# Designing a minibinder for an Rrf2 family regulator

An arginine on one of the target's helices meets acidic, polar and nonpolar side chains of the starting binder, while a glycine-rich loop lines another part of the site. The target is an Rrf2 family transcriptional regulator from Bacillota, possibly a single domain of it.

Target sequence: MQISSRFTIAVHIFACIDTFETQYKITSEFLASSIQVNPVVIRKILSQLKANGLITVQRGSGGASMAKPLEKITFLDIYRAVECIGHGELFHFHENPNAECPVGRNIHNVLDGRLKQIQDALENELARISLADVMEDTRYYIAKEKKKGLDTLR

Starting 68-residue binder: DEEEEDDDDLSWMELEMRLLERFPGVSDEEHNEGMRRFYREWERAKGEDGIREVARLARRYFRRLANA

Predicted starting complex, target first:
């Protein structure tokens, strides 16, 4: 499936907001320059995040801001916001198996529980990761780069 | 109702997202060019009335592109 980039772009957007909001306006052009994608892609994802109550947009020439505290936004929230076109499910069952075939009329009985178990495991893992965890990691790696940079200036 | 729409016109990012949503037939290149053009006017606008006028002109411009 080729749509997985939307999720990582969305997380990158949030990382930019948390890292740079006090220094810069987090505009579509700012985000496009950091992420290196077409600004139209950024605007589409921002619209999805706003529609799902995860960001707000500032008046005037201001940029995007968090709509909720970092610890209240999970990877599951983000996944559902940006993967809604694909319905967010890993597996898409084929339609109308032949009910006159004993396999066809039973294939849902055979597979539905197992597919649900796998889907639930994905969603449970996504729900355990908050943006607070991600921003802590982001700050850690940024700080680590600055220390390496200072060491190399010798 | 009308006040709520006018308030939305006071956010550049809201305008960007709404123009993209309202005019899906406008190409990505045309959308980006239009936003760059009207951002310059947005920055020069005086007061809320000036900003609303820029937003109105931008919507008119994109409507013409979509109908071309």
């Amino acid at each position: 499936m080729q749509i997985s980039s939307r999720f990582t772009i969305a997380v990158h957007i949030f990382a930019c907001i948390d890292t740079f909001e006090t220094q810069y306006k987090i505009t579509s052009e700012f985000l496009a320059s950091s992420i290196q994608v077409n600004p139209v892609v950024i605007r589409k994802i921002l619209s999805q995040l706003k529609a799902n109550g995860l960001i707000t947009v500032q008046r005037g020439s201001g940029g995007a801001s968090m709509a909720k505290p970092l610890e209240k936004i999970t990877f599951l929230d983000i996944y559902r916001a940006v993967e809604c076109i694909g319905h967010g499910e890993l597996f898409h069952f084929h339609e109308n198996p032949n009910a006159e075939c004993p396999v066809g009329r039973n294939i849902h009985n055979v597979l539905d529980g197992r597919l649900k178990q796998i889907q639930d495991a994905l969603e449970n893992e996504l729900a355990r990761i908050s943006l607070a965890d991600v921003m802590e990691d982001t700050r850690y790696y940024i700080a680590k780069e600055k220390k390496k940079g200072l060491d190399t200036l010798r | 109702d009308e006040e709520e729409e006018d308030d939305d016109d006071l956010s550049w990012m809201e305008l960007e997202m709404r123009l993209l949503e309202r005019f899906p037939g406008v190409s990505d290149e045309e959308h980006n060019e239009g936003m760059r053009r009207f951002y310059r006017e947005w920055e020069r606008a005086k007061g809320e009335d000036g900003i609303r006028e820029v937003a109105r002109l931008a919507r008119r411009y994109f409507r013409r592109l979509a109908n071309a």

All structures and outcomes here are computed, not measured. Each mutant is made from, and compared with, the best design so far, called the baseline.

## Mutant 1

Problem: Would the binder bind better or worse after W12S and E14Q?

Solution: Far worse, by prediction. In the baseline, binder Trp12 shares a backbone hydrogen bond with target Gly60, and Glu14 forms a salt bridge with target Lys50. The mutant has no reliable pose, and either replacement could be responsible.

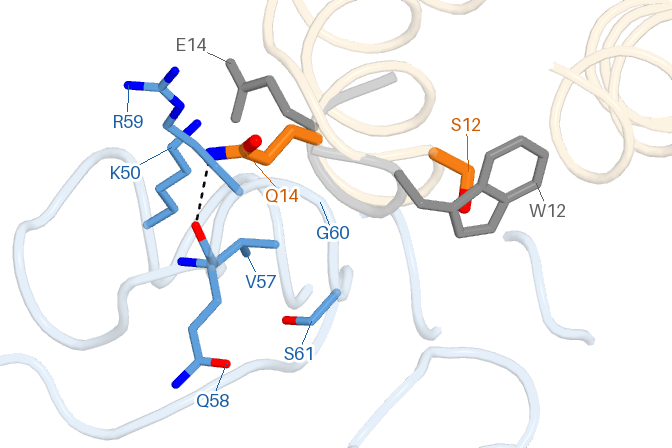
W12S and E14Q near target Lys50 and Gly60, with old side chains gray, new ones orange and target residues blue. Throughout, dashed lines are the polar contacts of just the one model drawn; the text follows the consensus of the predictions, so the two can differ.

## Mutant 2

Problem: Do L10Q and E16P increase binding, decrease it or leave it unchanged?

Solution: Predicted binding decreases sharply. Binder Leu10 rests against target Arg59, while Glu16 hydrogen-bonds to target Ser28 and pairs with Arg43. No dependable pose remains. Proline removes the charge and may distort helix 2, though its effect is not isolated.

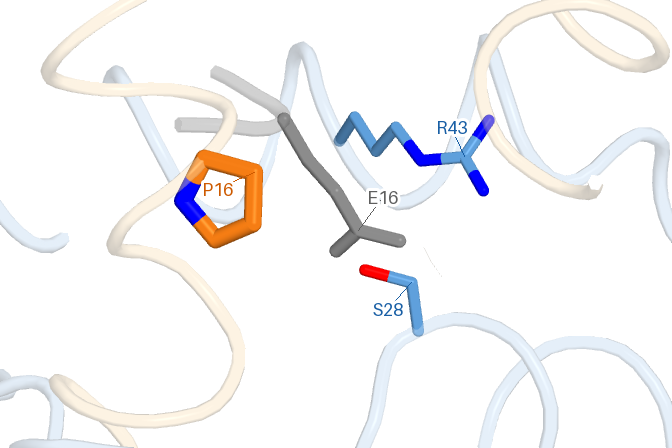
E16P laid onto the baseline pose, beside target Ser28 and Arg43.

## Mutant 3

Problem: Are L10Y and E48M a gain, a loss or a wash?

Solution: A predicted loss. Binder Tyr10 keeps the backbone bond to target Gly60 but loses leucine's packing on Arg59. Uncharged Met48 gives up the salt bridge to that same arginine, so both replacements may contribute.

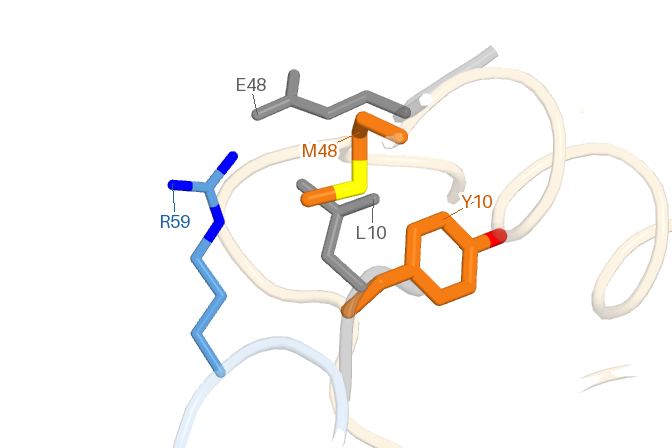
L10Y and E48M around target Arg59.

## Mutant 4

Problem: Is E48Q likely to harm binding?

Solution: Yes, it is predicted to be very harmful. Glutamine has glutamate's shape without its charge. The salt bridge to target Arg59 disappears, as does binder Trp42's hydrogen bond to target Ser61, suggesting that the charge steadies this region. The contacts do not explain why mutant 3 suffers less.

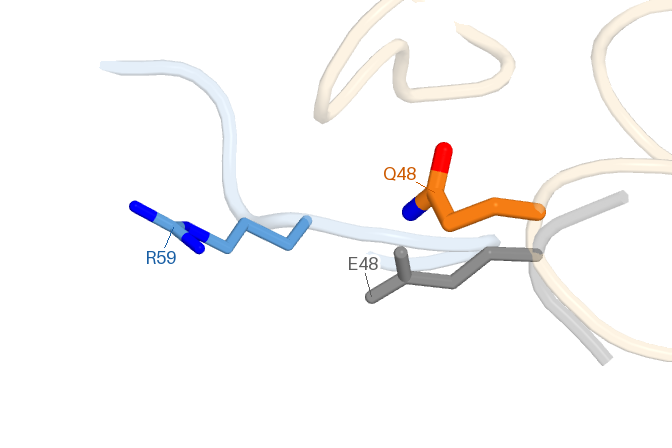
E48Q beside target Arg59.

## Mutant 5

Problem: Suppose E16Q and N32D are present. Does the binder become poorer?

Solution: Yes, by prediction. Binder Gln16 loses the bond to target Ser28 and the salt bridge to Arg43, hydrogen-bonding to Glu29 instead. Binder Asp32 pairs with Arg43 but loses asparagine's bond to target Asn38. Contacts along the target loop also shift, and binder Glu14 leaves target Lys50. Relocating the charge apparently does not compensate.

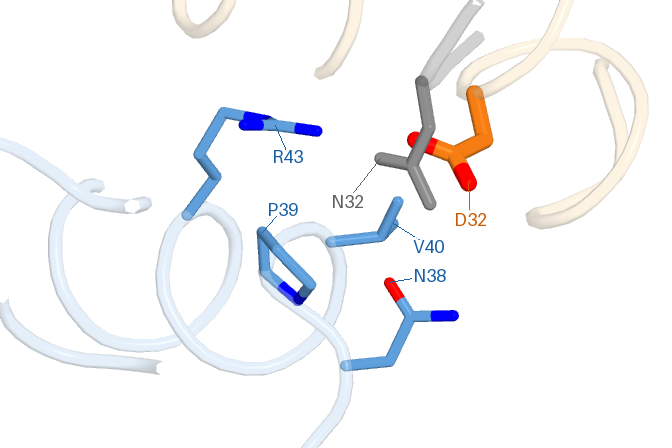
N32D among target Asn38, Pro39, Val40 and Arg43.

## Mutant 6

Problem: Would binding be better or worse after S11W?

Solution: Far worse, in the prediction. Binder Ser11, in the loop before helix 2, hydrogen-bonds to the backbone of target Gln58. Tryptophan leaves no credible pose, perhaps because it lacks the hydroxyl and crowds a close approach.

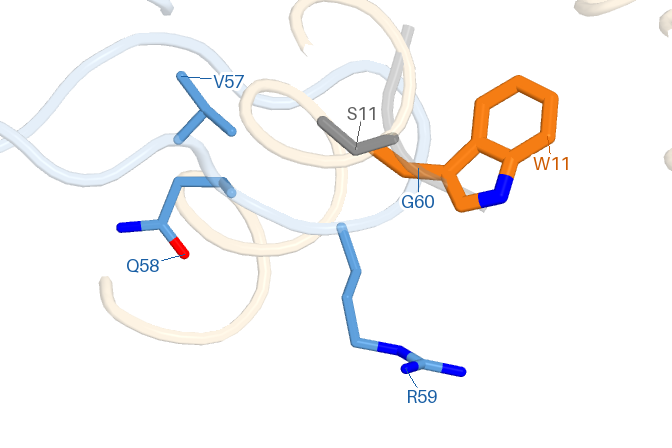
S11W laid onto the baseline pose, beside target Val57 through Gly60.

## Mutant 7

Problem: Classify binding after M13S and E48Y as increased, decreased or unchanged.

Solution: Greatly decreased, as modelled, with no reliable pose. Binder Met13 nestles against target Leu46, Val57, Gly63 and Ala64, a nonpolar patch that serine is probably too small to cover. Tyr48 also removes the charge facing target Arg59.

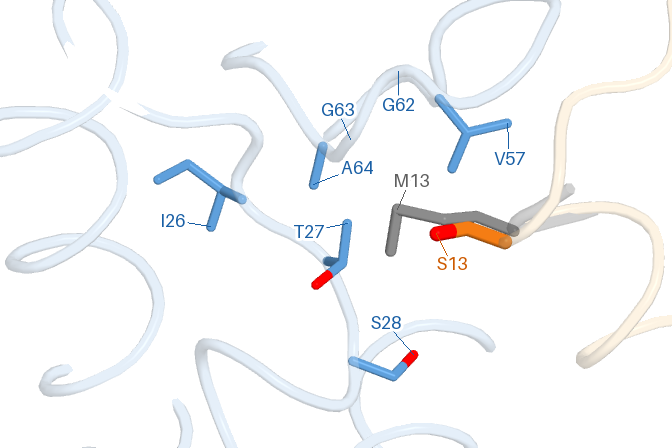
M13S laid onto the baseline pose, near target Val57, Gly63 and Ala64.

## Mutant 8

Problem: A quick check on D7E and M13E: gain, loss or wash?

Solution: A large predicted loss, with no trustworthy pose. Binder Asp7 pairs with target Arg59, and glutamate preserves its charge. The likelier cause is Glu13, which brings charge to the nonpolar patch, although neither replacement is tested alone.

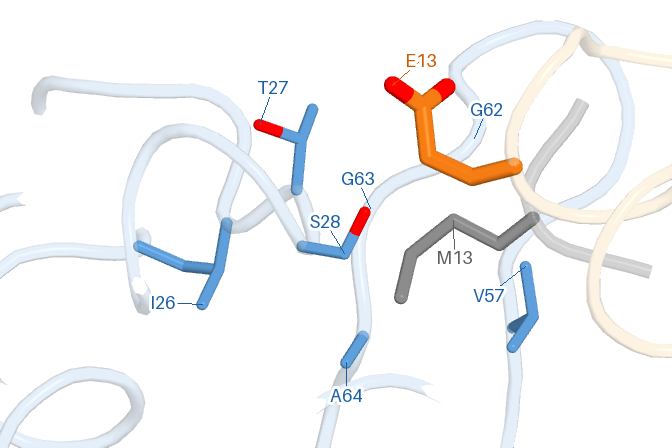
M13E near target Val57, Gly63 and Ala64.

## Mutant 9

Problem: Is M17F likely to be harmful?

Solution: No, it is predicted to help. Binder Met17 touches target Leu46 and Ser47. Phenylalanine keeps both and reaches Arg43, Lys50 and Val57, suggesting that its broad ring fills this surface better. Binder Asp28 also gains a hydrogen bond to target Asn38. This mutant becomes the baseline.

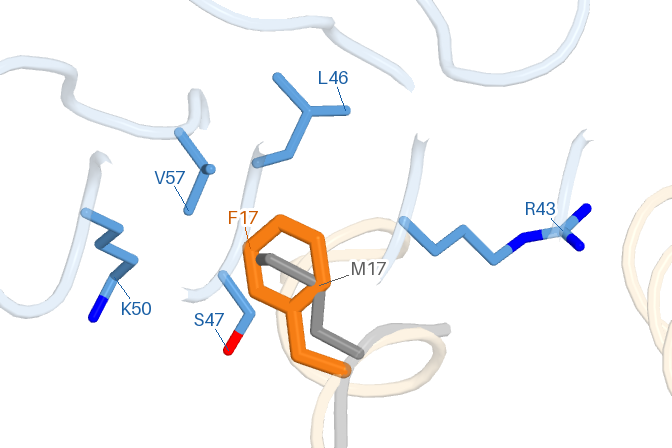
M17F against target Arg43, Leu46, Ser47, Lys50 and Val57.

## Mutant 10

Problem: Suppose D9N and H31A are present. Is this a poorer binder?

Solution: No, it is predicted to be about as good. Binder position 9 has no lasting target contact either way. His31 lies against target Val40 and Arg43, whereas alanine only grazes Val40, so the histidine seems dispensable. The baseline stays.

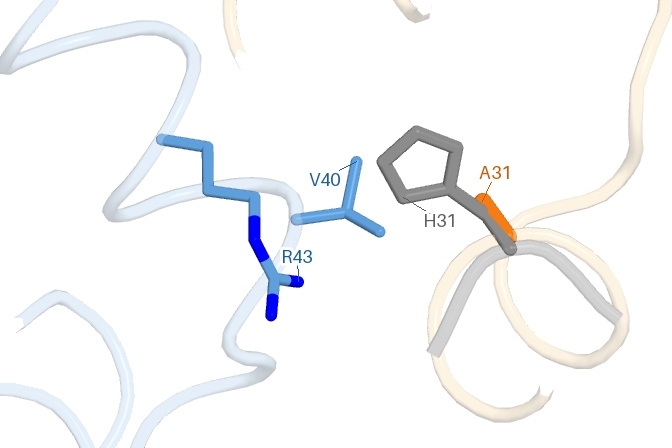
H31A beside target Val40 and Arg43.

## Mutant 11

Problem: Would the binder do better or worse with Y39T and E48Y?

Solution: Much worse, by prediction. Binder Tyr39 loses its packing on target Ser61, and position 48 loses its salt bridge to target Arg59. Neither new residue holds a contact. Since losing that charge is already costly in mutant 4, threonine's share is unclear.

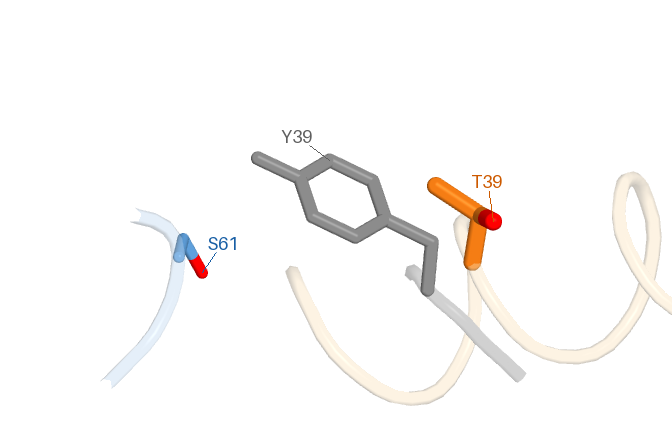
Y39T beside target Ser61.

## Mutant 12

Problem: Do E48D and I51Y increase binding, decrease it or leave it unchanged?

Solution: Predicted binding increases. On binder helix 4, the shorter Asp48 preserves the salt bridge to target Arg59. Tyr51 reaches target Gly60, where isoleucine makes no steady contact. Glycine leaves its backbone exposed, which may suit a flat ring. The replacements share the credit and enter the baseline together.

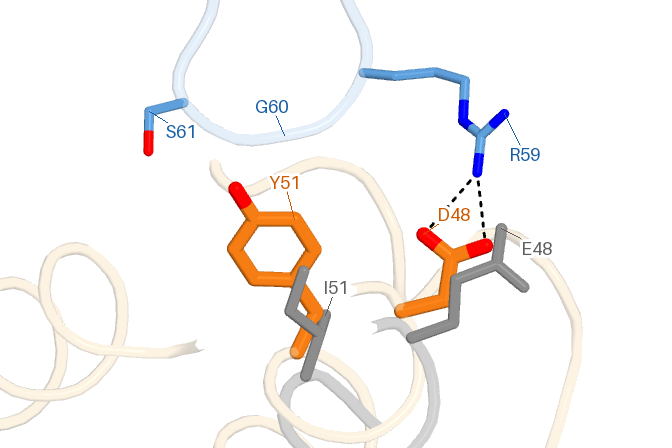
E48D and I51Y beside target Arg59, Gly60 and Ser61.

## Mutant 13

Problem: Are L20Q and W42Y a gain, a loss or a wash?

Solution: A predicted gain. Binder Leu20 packs against target Arg43 and Lys44, whereas glutamine hydrogen-bonds to Arg43 and the Val40 backbone, suggesting that this spot suits an amide. Binder Tyr42 rests on target Gly60 and Ser61, without tryptophan's hydrogen bond. Elsewhere, binder Tyr39 bonds to the Ser61 backbone and Arg36 pairs with target Glu29, while Phe17 leaves target Lys50. Both replacements are kept, their separate effects unknown.

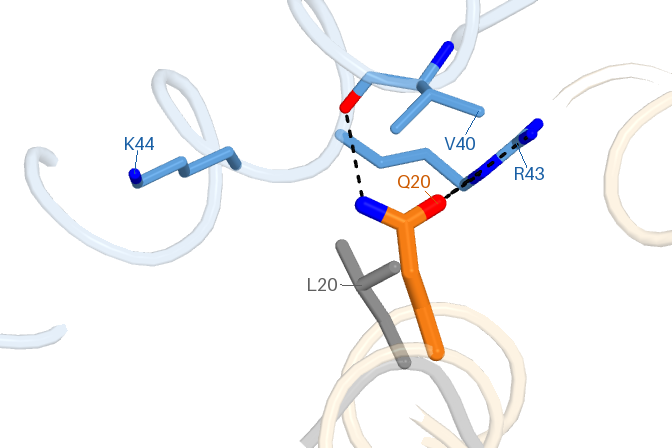
L20Q beside target Val40, Arg43 and Lys44.

## Mutant 14

Problem: Are M13L and E14D likely to harm binding?

Solution: No, they are predicted to be neutral. Binder Leu13 loses target Leu46 but still covers Val57, Gly63 and Ala64. Binder Asp14 sheds some packing but retains the salt bridge to target Lys50. Preserving each position's chemistry seems sufficient, and the baseline stays.

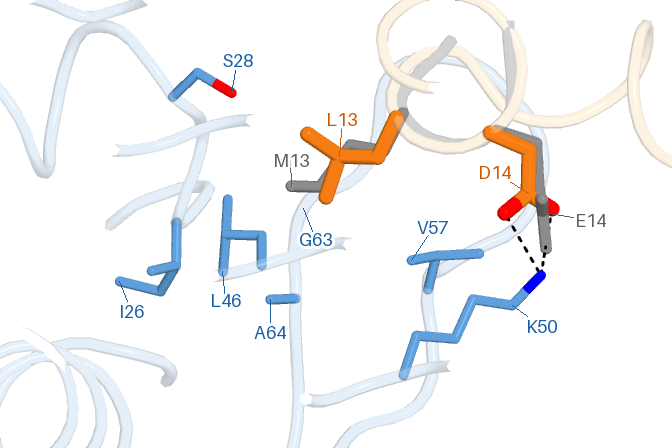
M13L and E14D near target Leu46, Lys50, Val57, Gly63 and Ala64.

## Mutant 15

Problem: Suppose E16R and Y51F are present. Does the binder become poorer?

Solution: Yes, far poorer by prediction, with no dependable pose. Binder Glu16 bonds to target Ser28 and lies against Arg43, which could repel an incoming arginine. Phe51 retains the ring that faces target Gly60, so it seems the milder replacement, though it is untested alone.

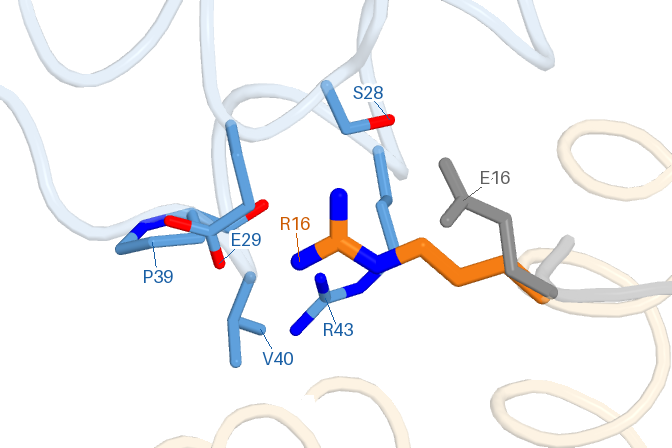
E16R laid onto the baseline pose, near target Ser28, Glu29 and Arg43.

## Mutant 16

Problem: Would binding be better or worse after S11R?

Solution: Far worse, as computed. Binder Ser11 bonds to the target Gln58 backbone, and arginine, like tryptophan, leaves no reliable pose. That two such different large residues fare alike suggests a need for a small hydrogen-bonding side chain.

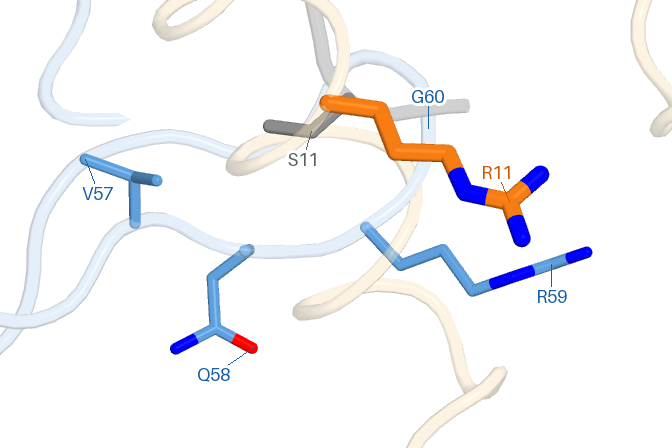
S11R laid onto the baseline pose, beside target Val57 through Gly60.

## What this target wants

The best design is mutant 13, carrying M17F, L20Q, W42Y, E48D and I51Y. Its modelled interface is confident, and it is predicted to bind far better than the start.

Final sequence: DEEEEDDDDLSWMELEFRLQERFPGVSDEEHNEGMRRFYREYERAKGDDGYREVARLARRYFRRLANA

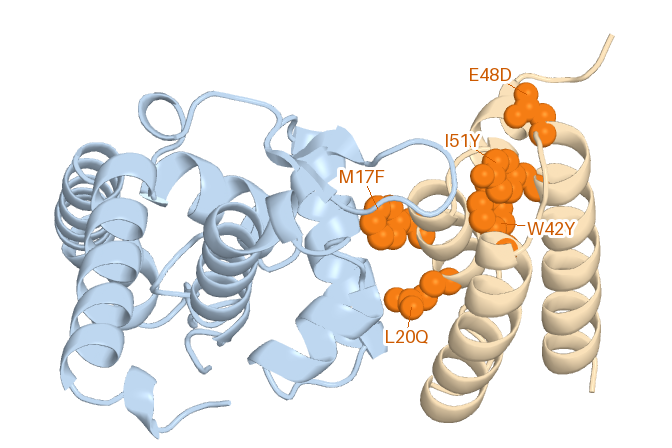
The final complex, with the target pale blue, the binder pale orange and changed side chains as orange spheres.

Along the target's loop, the predictions favor serine at binder position 11 for the Gln58 backbone and an acid at 48 for Arg59. Tyrosines at binder positions 39, 42 and 51 cover target Gly60 and Ser61, though none is tested alone.

Around target Leu46 and Val57, they favor methionine or leucine at binder position 13 and phenylalanine at 17, with an acid at 14 facing target Lys50. Target Arg43 is best served by the combination of binder Glu16, Gln20 and Asn32, while position 31 tolerates alanine.

The clearest things to avoid are bulk at binder position 11 and loss of the negative charge at 48. Paired replacements also warn, less directly, against polar residues at 13 and against giving up Glu16.